# Interface swaps in a minibinder against a Thalassospira ASCH domain-containing protein

The target was an ASCH domain-containing protein from Thalassospira.

Target sequence: MTFPTKAISIRQPWCHHILFDGKDIENRDWQTTYRGPVLIHASASFDGYAADRRAFVAKHPESHLGGIVGMVEITDCVSSSTSEWFYGRFGFVLRNPIPLDFIPCKGALGFFTPVFNRSLLQVRSEAA

Starting binder: MKVLSISLTENSAILHYDDGTSFEAPMGGKNKTARHYVMFSIRRQLRDGRPANEVAADLLAAVEEDRRRR

The two are predicted to dock like this:
Amino acid sequence: MTFPTKAISIRQPWCHHILFDGKDIENRDWQTTYRGPVLIHASASFDGYAADRRAFVAKHPESHLGGIVGMVEITDCVSSSTSEWFYGRFGFVLRNPIPLDFIPCKGALGFFTPVFNRSLLQVRSEAA
Amino acid sequence: MKVLSISLTENSAILHYDDGTSFEAPMGGKNKTARHYVMFSIRRQLRDGRPANEVAADLLAAVEEDRRRR
Repeated sequence: MTFPTKAISIRQPWCHHILFDGKDIENRDWQTTYRGPVLIHASASFDGYAADRRAFVAKHPESHLGGIVGMVEITDCVSSSTSEWFYGRFGFVLRNPIPLDFIPCKGALGFFTPVFNRSLLQVRSEAA
Repeated sequence: MKVLSISLTENSAILHYDDGTSFEAPMGGKNKTARHYVMFSIRRQLRDGRPANEVAADLLAAVEEDRRRR
């Protein structure tokens, strides 16, 4: 299996929803012509109140912030959708989410090439 | 007083009480994606049948904690 060099930073809990809960849209205020695999970087920020973060961490102790958490394929970029996951100006359509072992690293805006030891990239064990 | 329903605006949740009064709870200030998460969570809980008064109580507690942290 080959891993992409391109990443996109996404706030939790949305990374968890992409990887484990069937979230097939990533919402953005910008559009892209990129199609293909991308690493999912979980940003250091969490969407919601502090209580939401605590509940999330208690329920999903295997989920992380501030690093690589998975990968997914971008297959389209749409400006309208009936998906309950779509609420932005644009939606990146996602398929084939793959959880990866956590690798802490810095995020950036837009698409970026994260800096970390790429030998650590590994599909996450289900037995974890 | 008991919350009978919740209406969502662009920036707030409006709690409608059984005496006909209402209360506006602002959601999340400047963080657009955080507001969308809170709105998504509220809509999903109500759709799944959670009583509006319980959803509202959790929201109000979270909003109050957020104020204290600032």

All structures and binding outcomes here came from computational prediction, and none was measured.

## 1. V38E/R47Y

For the binder in complex with the target, V38E/R47Y was predicted to be a strongly affinity-reducing change. In the starting binder's first helix, V38 rested against target Y49 and R47 formed a salt bridge with target E84. The mutant could not be placed reliably on the target, so its contacts were unknown. A charge beside the aromatic ring and a lost ion pair were both plausible costs, but this mutant could not separate them. The starting binder remained the template.

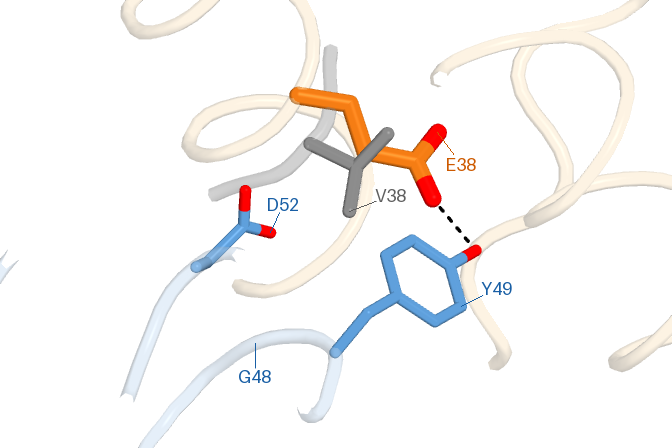
V38E with target G48, Y49 and D52, showing the old side chain in gray, the new one in orange and target residues in blue. Here and below, any dashes link polar atoms that lie close in one sampled model; the text goes by what most predictions agree on, which may be fewer bonds.

## 2. T33S

Where T33S was made, the binder's predicted affinity climbed. Threonine and serine both hydrogen-bonded to target D47 from the first helix. Elsewhere, binder K32 gained a hydrogen bond to the backbone of target Y87 and binder H36 met target W14, while binder Y37 lost contact with target G48. Dropping the methyl group may have let the hydroxyl fit a tight site more comfortably. T33S was carried forward.

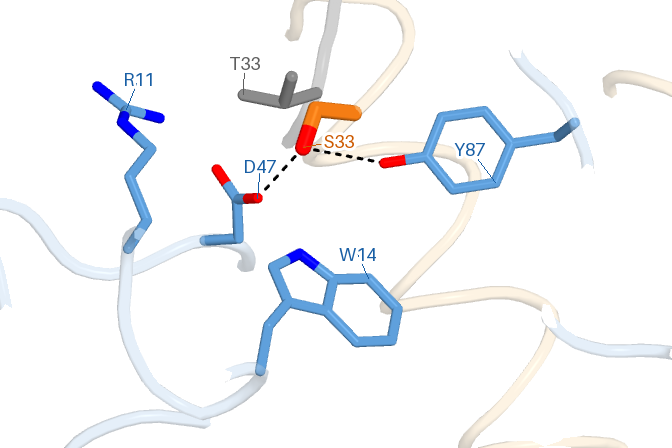
T33S with target R11, W14, D47 and Y87.

## 3. G29L

Following G29L, the complex showed greatly improved binding in the prediction. This binder loop glycine had made no consistent target contact, whereas leucine lay against target Y49. The backbone of binder M27 also gained a hydrogen bond to that tyrosine, although the recently acquired contacts of binder K32 and H36 disappeared. Covering more of the ring with a nonpolar side chain probably drove the gain. G29L joined the template.

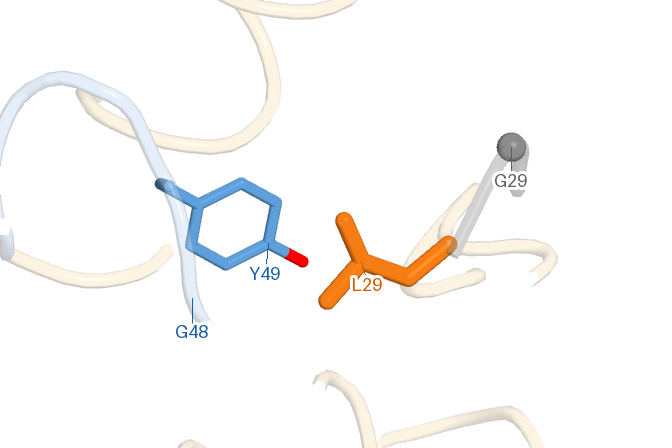
G29L with target G48 and Y49.

## 4. H36D

Under H36D, modelled affinity for the target went down. This first-helix position touched target Y87 with either side chain, but target E84 lost its contact with binder F40 and its salt bridge with binder R44. A small carboxylate was probably a poorer partner for the tyrosine than the flat histidine ring. The template kept H36.

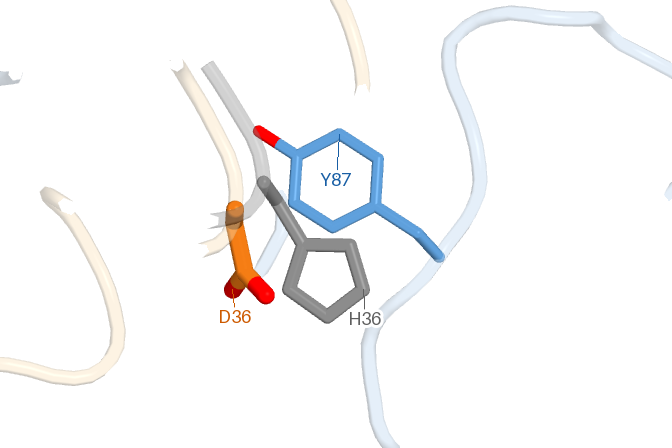
H36D beside target Y87.

## 5. M27F

M27F was evaluated for its effect on binding, and the computed call was favorable. Both residues hydrogen-bonded to target Y49 through the binder's loop backbone, and binder F40 lost its contact with target E84, so the contacts did not explain the gain. The stiffer aromatic side chain may have helped support the loop. M27F was carried forward.

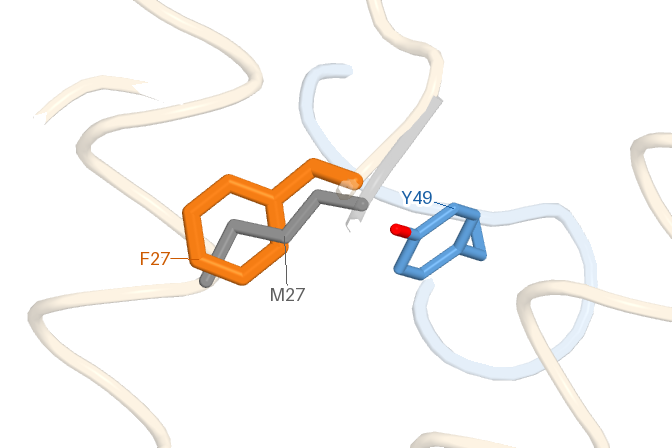
M27F beside target Y49.

## 6. N31R/A34S

The N31R/A34S pair was predicted to enhance affinity. In the binder loop, N31 had only grazed target R11 and D47. Arginine formed a salt bridge with target D47 and lay against target R11, despite their like charges. In the first helix, A34 had contacted target D47 and made a backbone hydrogen bond with it. Serine still touched and hydrogen-bonded to that aspartate, and added a hydrogen bond to the backbone of target G48. Either swap could have contributed, and both entered the template.

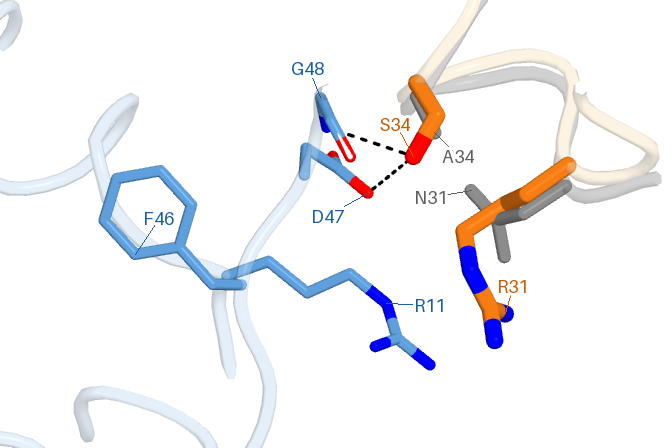
N31R/A34S with target R11, F46, D47 and G48.

## 7. A62W

With A62W, the binder's expected affinity slipped. Alanine in the second helix had sat against target Y49. Tryptophan kept that contact and reached target A51, while binder R31 lost its salt bridge with target D47. The bulky indole may have nudged the partners out of their preferred fit, outweighing the extra surface it covered. The template kept A62.

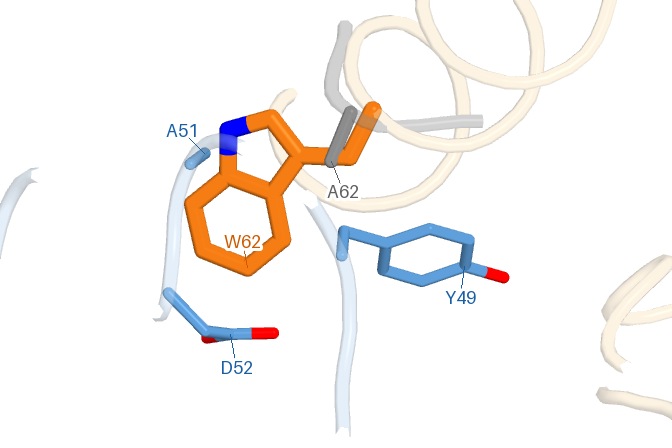
A62W with target Y49, A51 and D52.

## 8. R47A

Following R47A, the modelled complex showed impaired binding. Arginine had reached from the first helix to form a salt bridge with target E84, whereas alanine found no lasting partner. Binder R44 also lost its salt bridge with target D21. The result suggested that a long, positive side chain at binder position 47 suited this acidic patch, and R47 stayed.

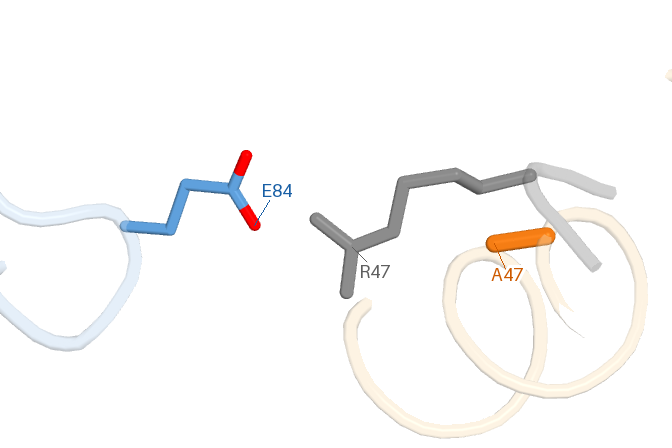
R47A beside target E84.

## 9. R31M

Under R31M, predicted affinity held steady. The binder's loop arginine had paired with target D47 and leaned against target R11, while methionine only brushed the latter. Binder Y37 gained a contact with target H17. The salt bridge appeared dispensable, perhaps because removing the positive charge also relieved repulsion from target R11. The template was unchanged.

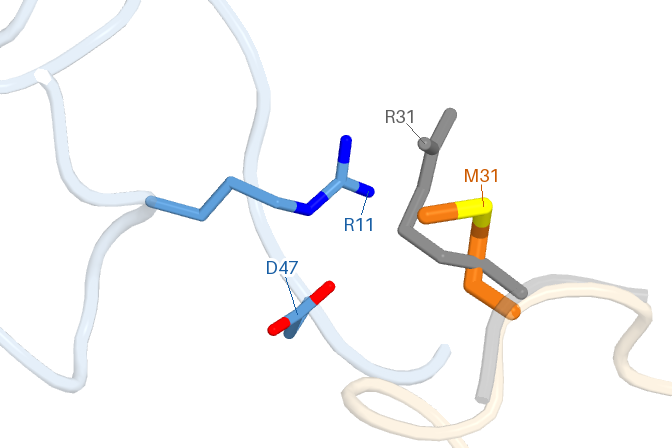
R31M with target R11 and D47.

## 10. D66Y

For D66Y, the computed call on binding was neutral. Aspartate and tyrosine both contacted target Y49 from the binder's second helix. An aromatic ring might have offered better packing, but it found no additional partner, suggesting that this position was not very selective. D66 stayed in the template.

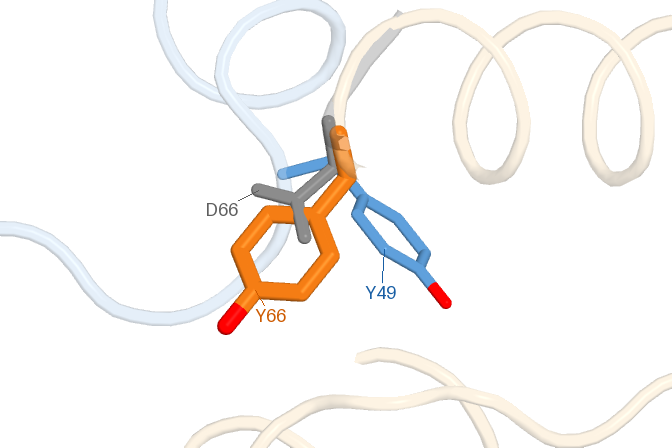
D66Y beside target Y49.

## 11. R44F

In the modelled complex, R44F was an affinity-neutral change. Arginine in the first helix had formed salt bridges with target D21 and E84, and phenylalanine made no persistent target contact. Those ion pairs apparently contributed little overall, as can happen when charged groups interact almost as well with water as with each other. The template retained R44.

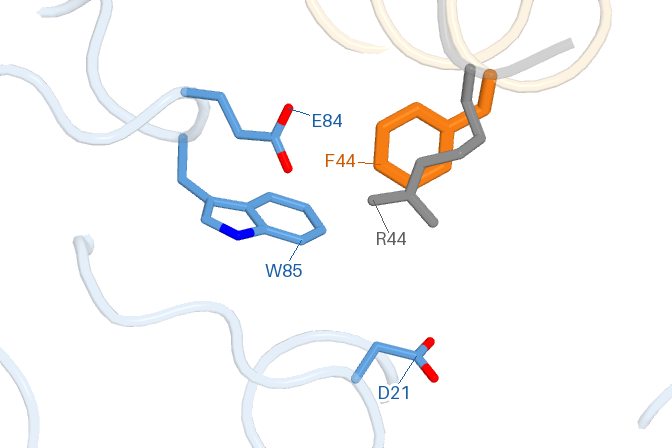
R44F with target D21, E84 and W85.

## 12. F27I/L59R

Where F27I/L59R was made, predicted affinity fell sharply. In the binder loop, the backbone hydrogen bond from F27 to target Y49 gave way to a glancing contact from isoleucine. In the second helix, L59 had rested against the same tyrosine, whereas arginine formed a salt bridge with target D52. Binder L29 also gained a contact with target G48. Loosening the enclosure around target Y49 probably cost more than these additions returned, though neither swap could be blamed individually. Neither was kept.

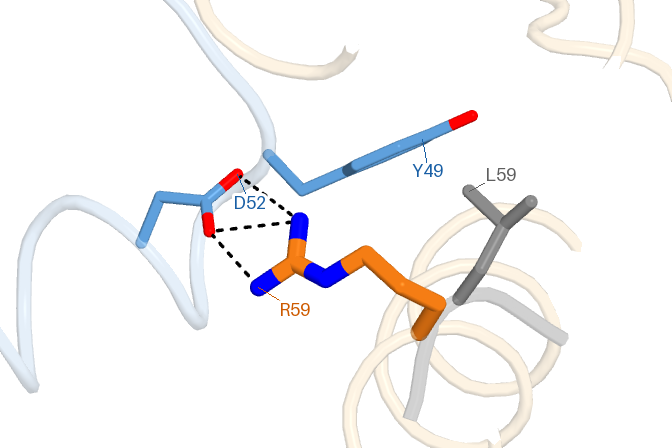
L59R with target Y49 and D52.

## 13. V63M

Following V63M, the complex showed essentially unchanged binding in the prediction. Valine and methionine each met target Y49 from the second helix. Methionine is longer but flexible, and it presumably adapted to the available space while supplying similar nonpolar contact. The template kept V63.

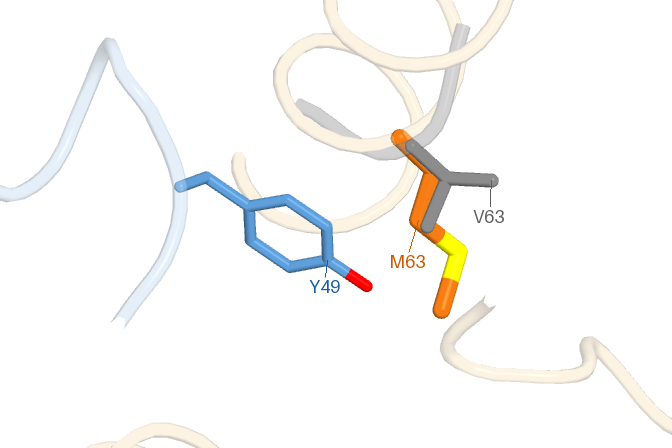
V63M beside target Y49.

## 14. Y37M

Under Y37M, computed affinity stayed about level. The first-helix tyrosine had lain across target P13, W14, D47 and D52. Methionine kept all but the last and added target H17, while binder F40 regained contact with target E84. The site seemed to accept a sizeable, mostly nonpolar side chain without requiring a ring or hydroxyl. Y37 was retained.

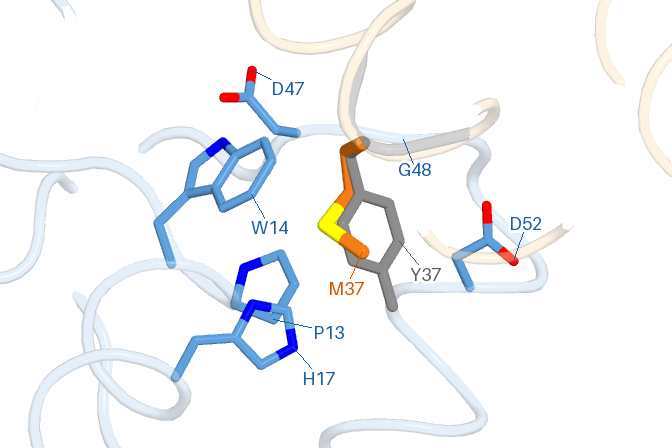
Y37M with target P13, W14, H17, D47, G48 and D52.

## 15. R31S

R31S was assessed for its effect on binding, and the prediction was neutral. Serine replaced the loop arginine's contacts, including its salt bridge with target D47, with a hydrogen bond to target R11. A small, uncharged group apparently served as well as arginine's mixture of attraction and repulsion. The template did not change.

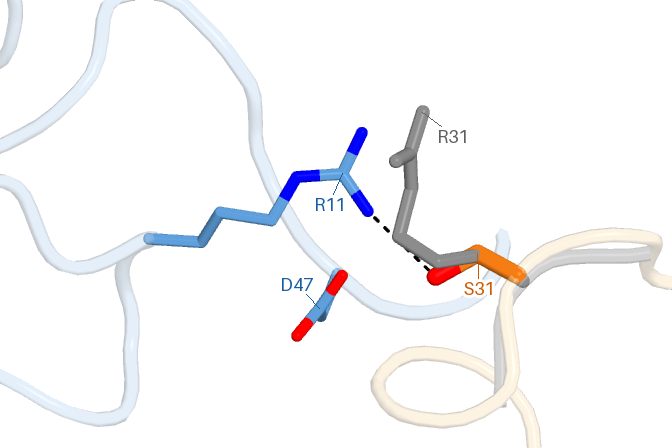
R31S with target R11 and D47.

## 16. S33R

S33R was predicted to reduce affinity severely. Serine's hydrogen bond from the first helix to target D47 disappeared. Arginine instead hydrogen-bonded to the backbone of target N27, touched target Y87 and brought its charge close to target R28. Repulsion, extra bulk and the lost hydrogen bond could all have contributed, consistent with the earlier preference for serine over threonine. S33 stayed.

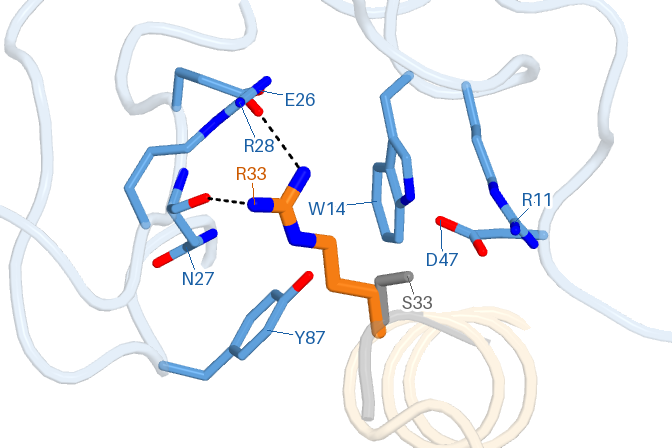
S33R with target R11, W14, E26, N27, R28, D47 and Y87.

## 17. V38F

With V38F, the binder's modelled affinity dropped steeply. Phenylalanine still contacted target Y49 from the first helix, and binder Y37 and F40 gained contacts with target H17 and E84, respectively. The contacts alone did not account for the loss. One reading was that compact, nonpolar valine left just enough room for the target tyrosine, which also fitted the result for V38E/R47Y. The template kept V38.

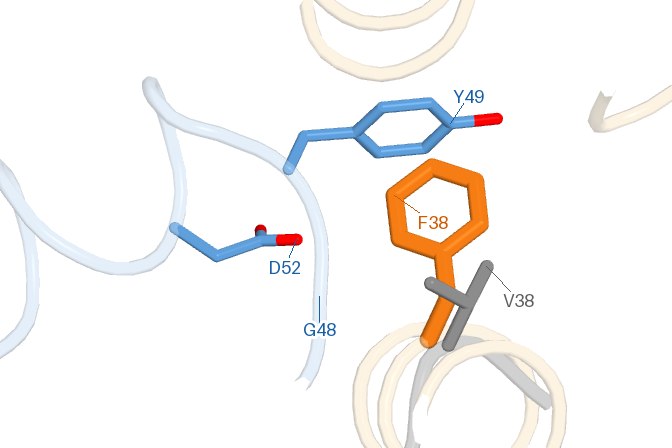
V38F with target G48, Y49 and D52.

## 18. L29S

Following L29S, the complex was predicted to bind less well. Leucine had covered target Y49 from the binder loop, whereas serine made no stable target contact. Binder K30 came against the tyrosine instead, and binder R31 lost its salt bridge with target D47. With both glycine and serine faring worse than leucine, nonpolar contact looked like the useful feature here. L29 was retained.

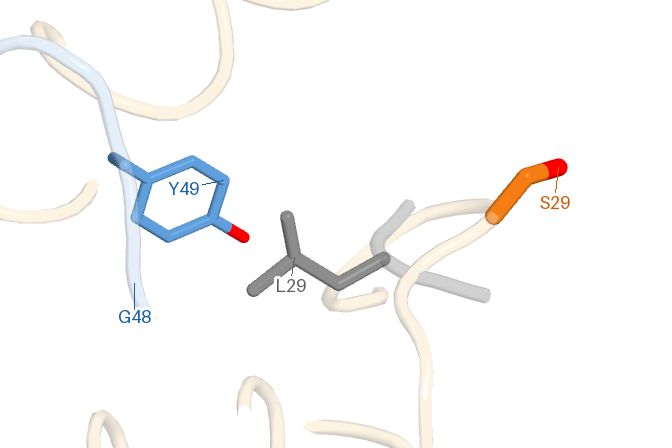
L29S with target G48 and Y49.

## 19. R31V

Under R31V, expected affinity held steady. Valine only skimmed target R11 and D47, giving up the loop arginine's closer contact and salt bridge. Tolerance of methionine, serine and valine here suggested that A34S mattered more in mutant 6, although that swap was never tested alone and removing asparagine might also have helped. The template kept R31.

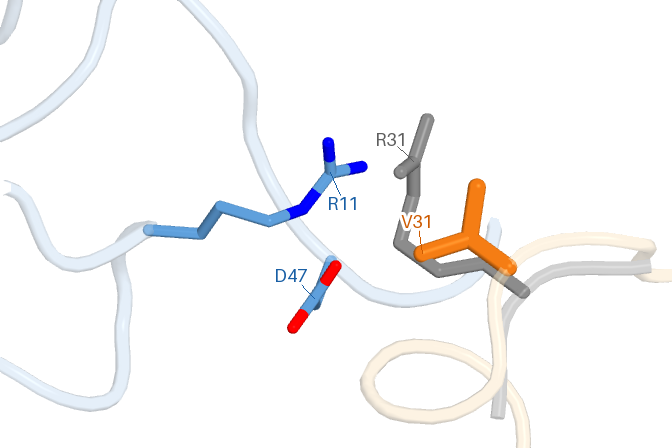
R31V with target R11 and D47.

## What the predictions favored

The best design was mutant 6, carrying M27F/G29L/N31R/T33S/A34S, and its predicted binding was far better than that of the starting binder.

Final binder: MKVLSISLTENSAILHYDDGTSFEAPFGLKRKSSRHYVMFSIRRQLRDGRPANEVAADLLAAVEEDRRRR

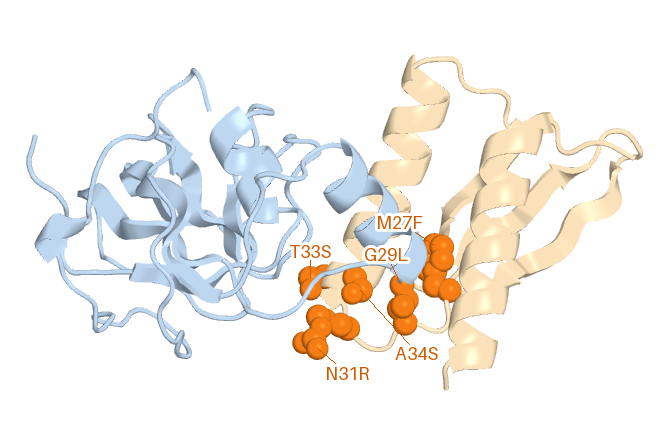
The final complex, with the target in pale blue, the binder in pale orange and side chains that differ from the start as orange spheres.

The predictions favored a snug, largely nonpolar enclosure around target Y49. The binder built it from L29 in the loop, V38 in the first helix, and L59, A62 and V63 in the second, with a backbone hydrogen bond from position 27, where phenylalanine outperformed methionine. Leucine was preferred at 29, while large aromatics at 38 or 62 were unfavorable. Both double mutants that introduced charge into this enclosure fared far worse, though each carried another swap.

Around target D47 and G48, the predictions favored small hydrogen-bonding side chains: serine at binder position 33 and, less certainly, at 34. Arginine at 33 was especially costly. Elsewhere on the first helix, they preferred histidine over aspartate at 36, against target Y87, and arginine over alanine at 47, opposite target E84.

Binder positions 31, 37, 44, 63 and 66 tolerated the swaps tried, even when salt bridges disappeared, and so looked like the safest places to vary. Overall, the predictions favored covering target Y49 without crowding it, offering compact hydroxyl groups to target D47, and keeping a positive charge at binder position 47.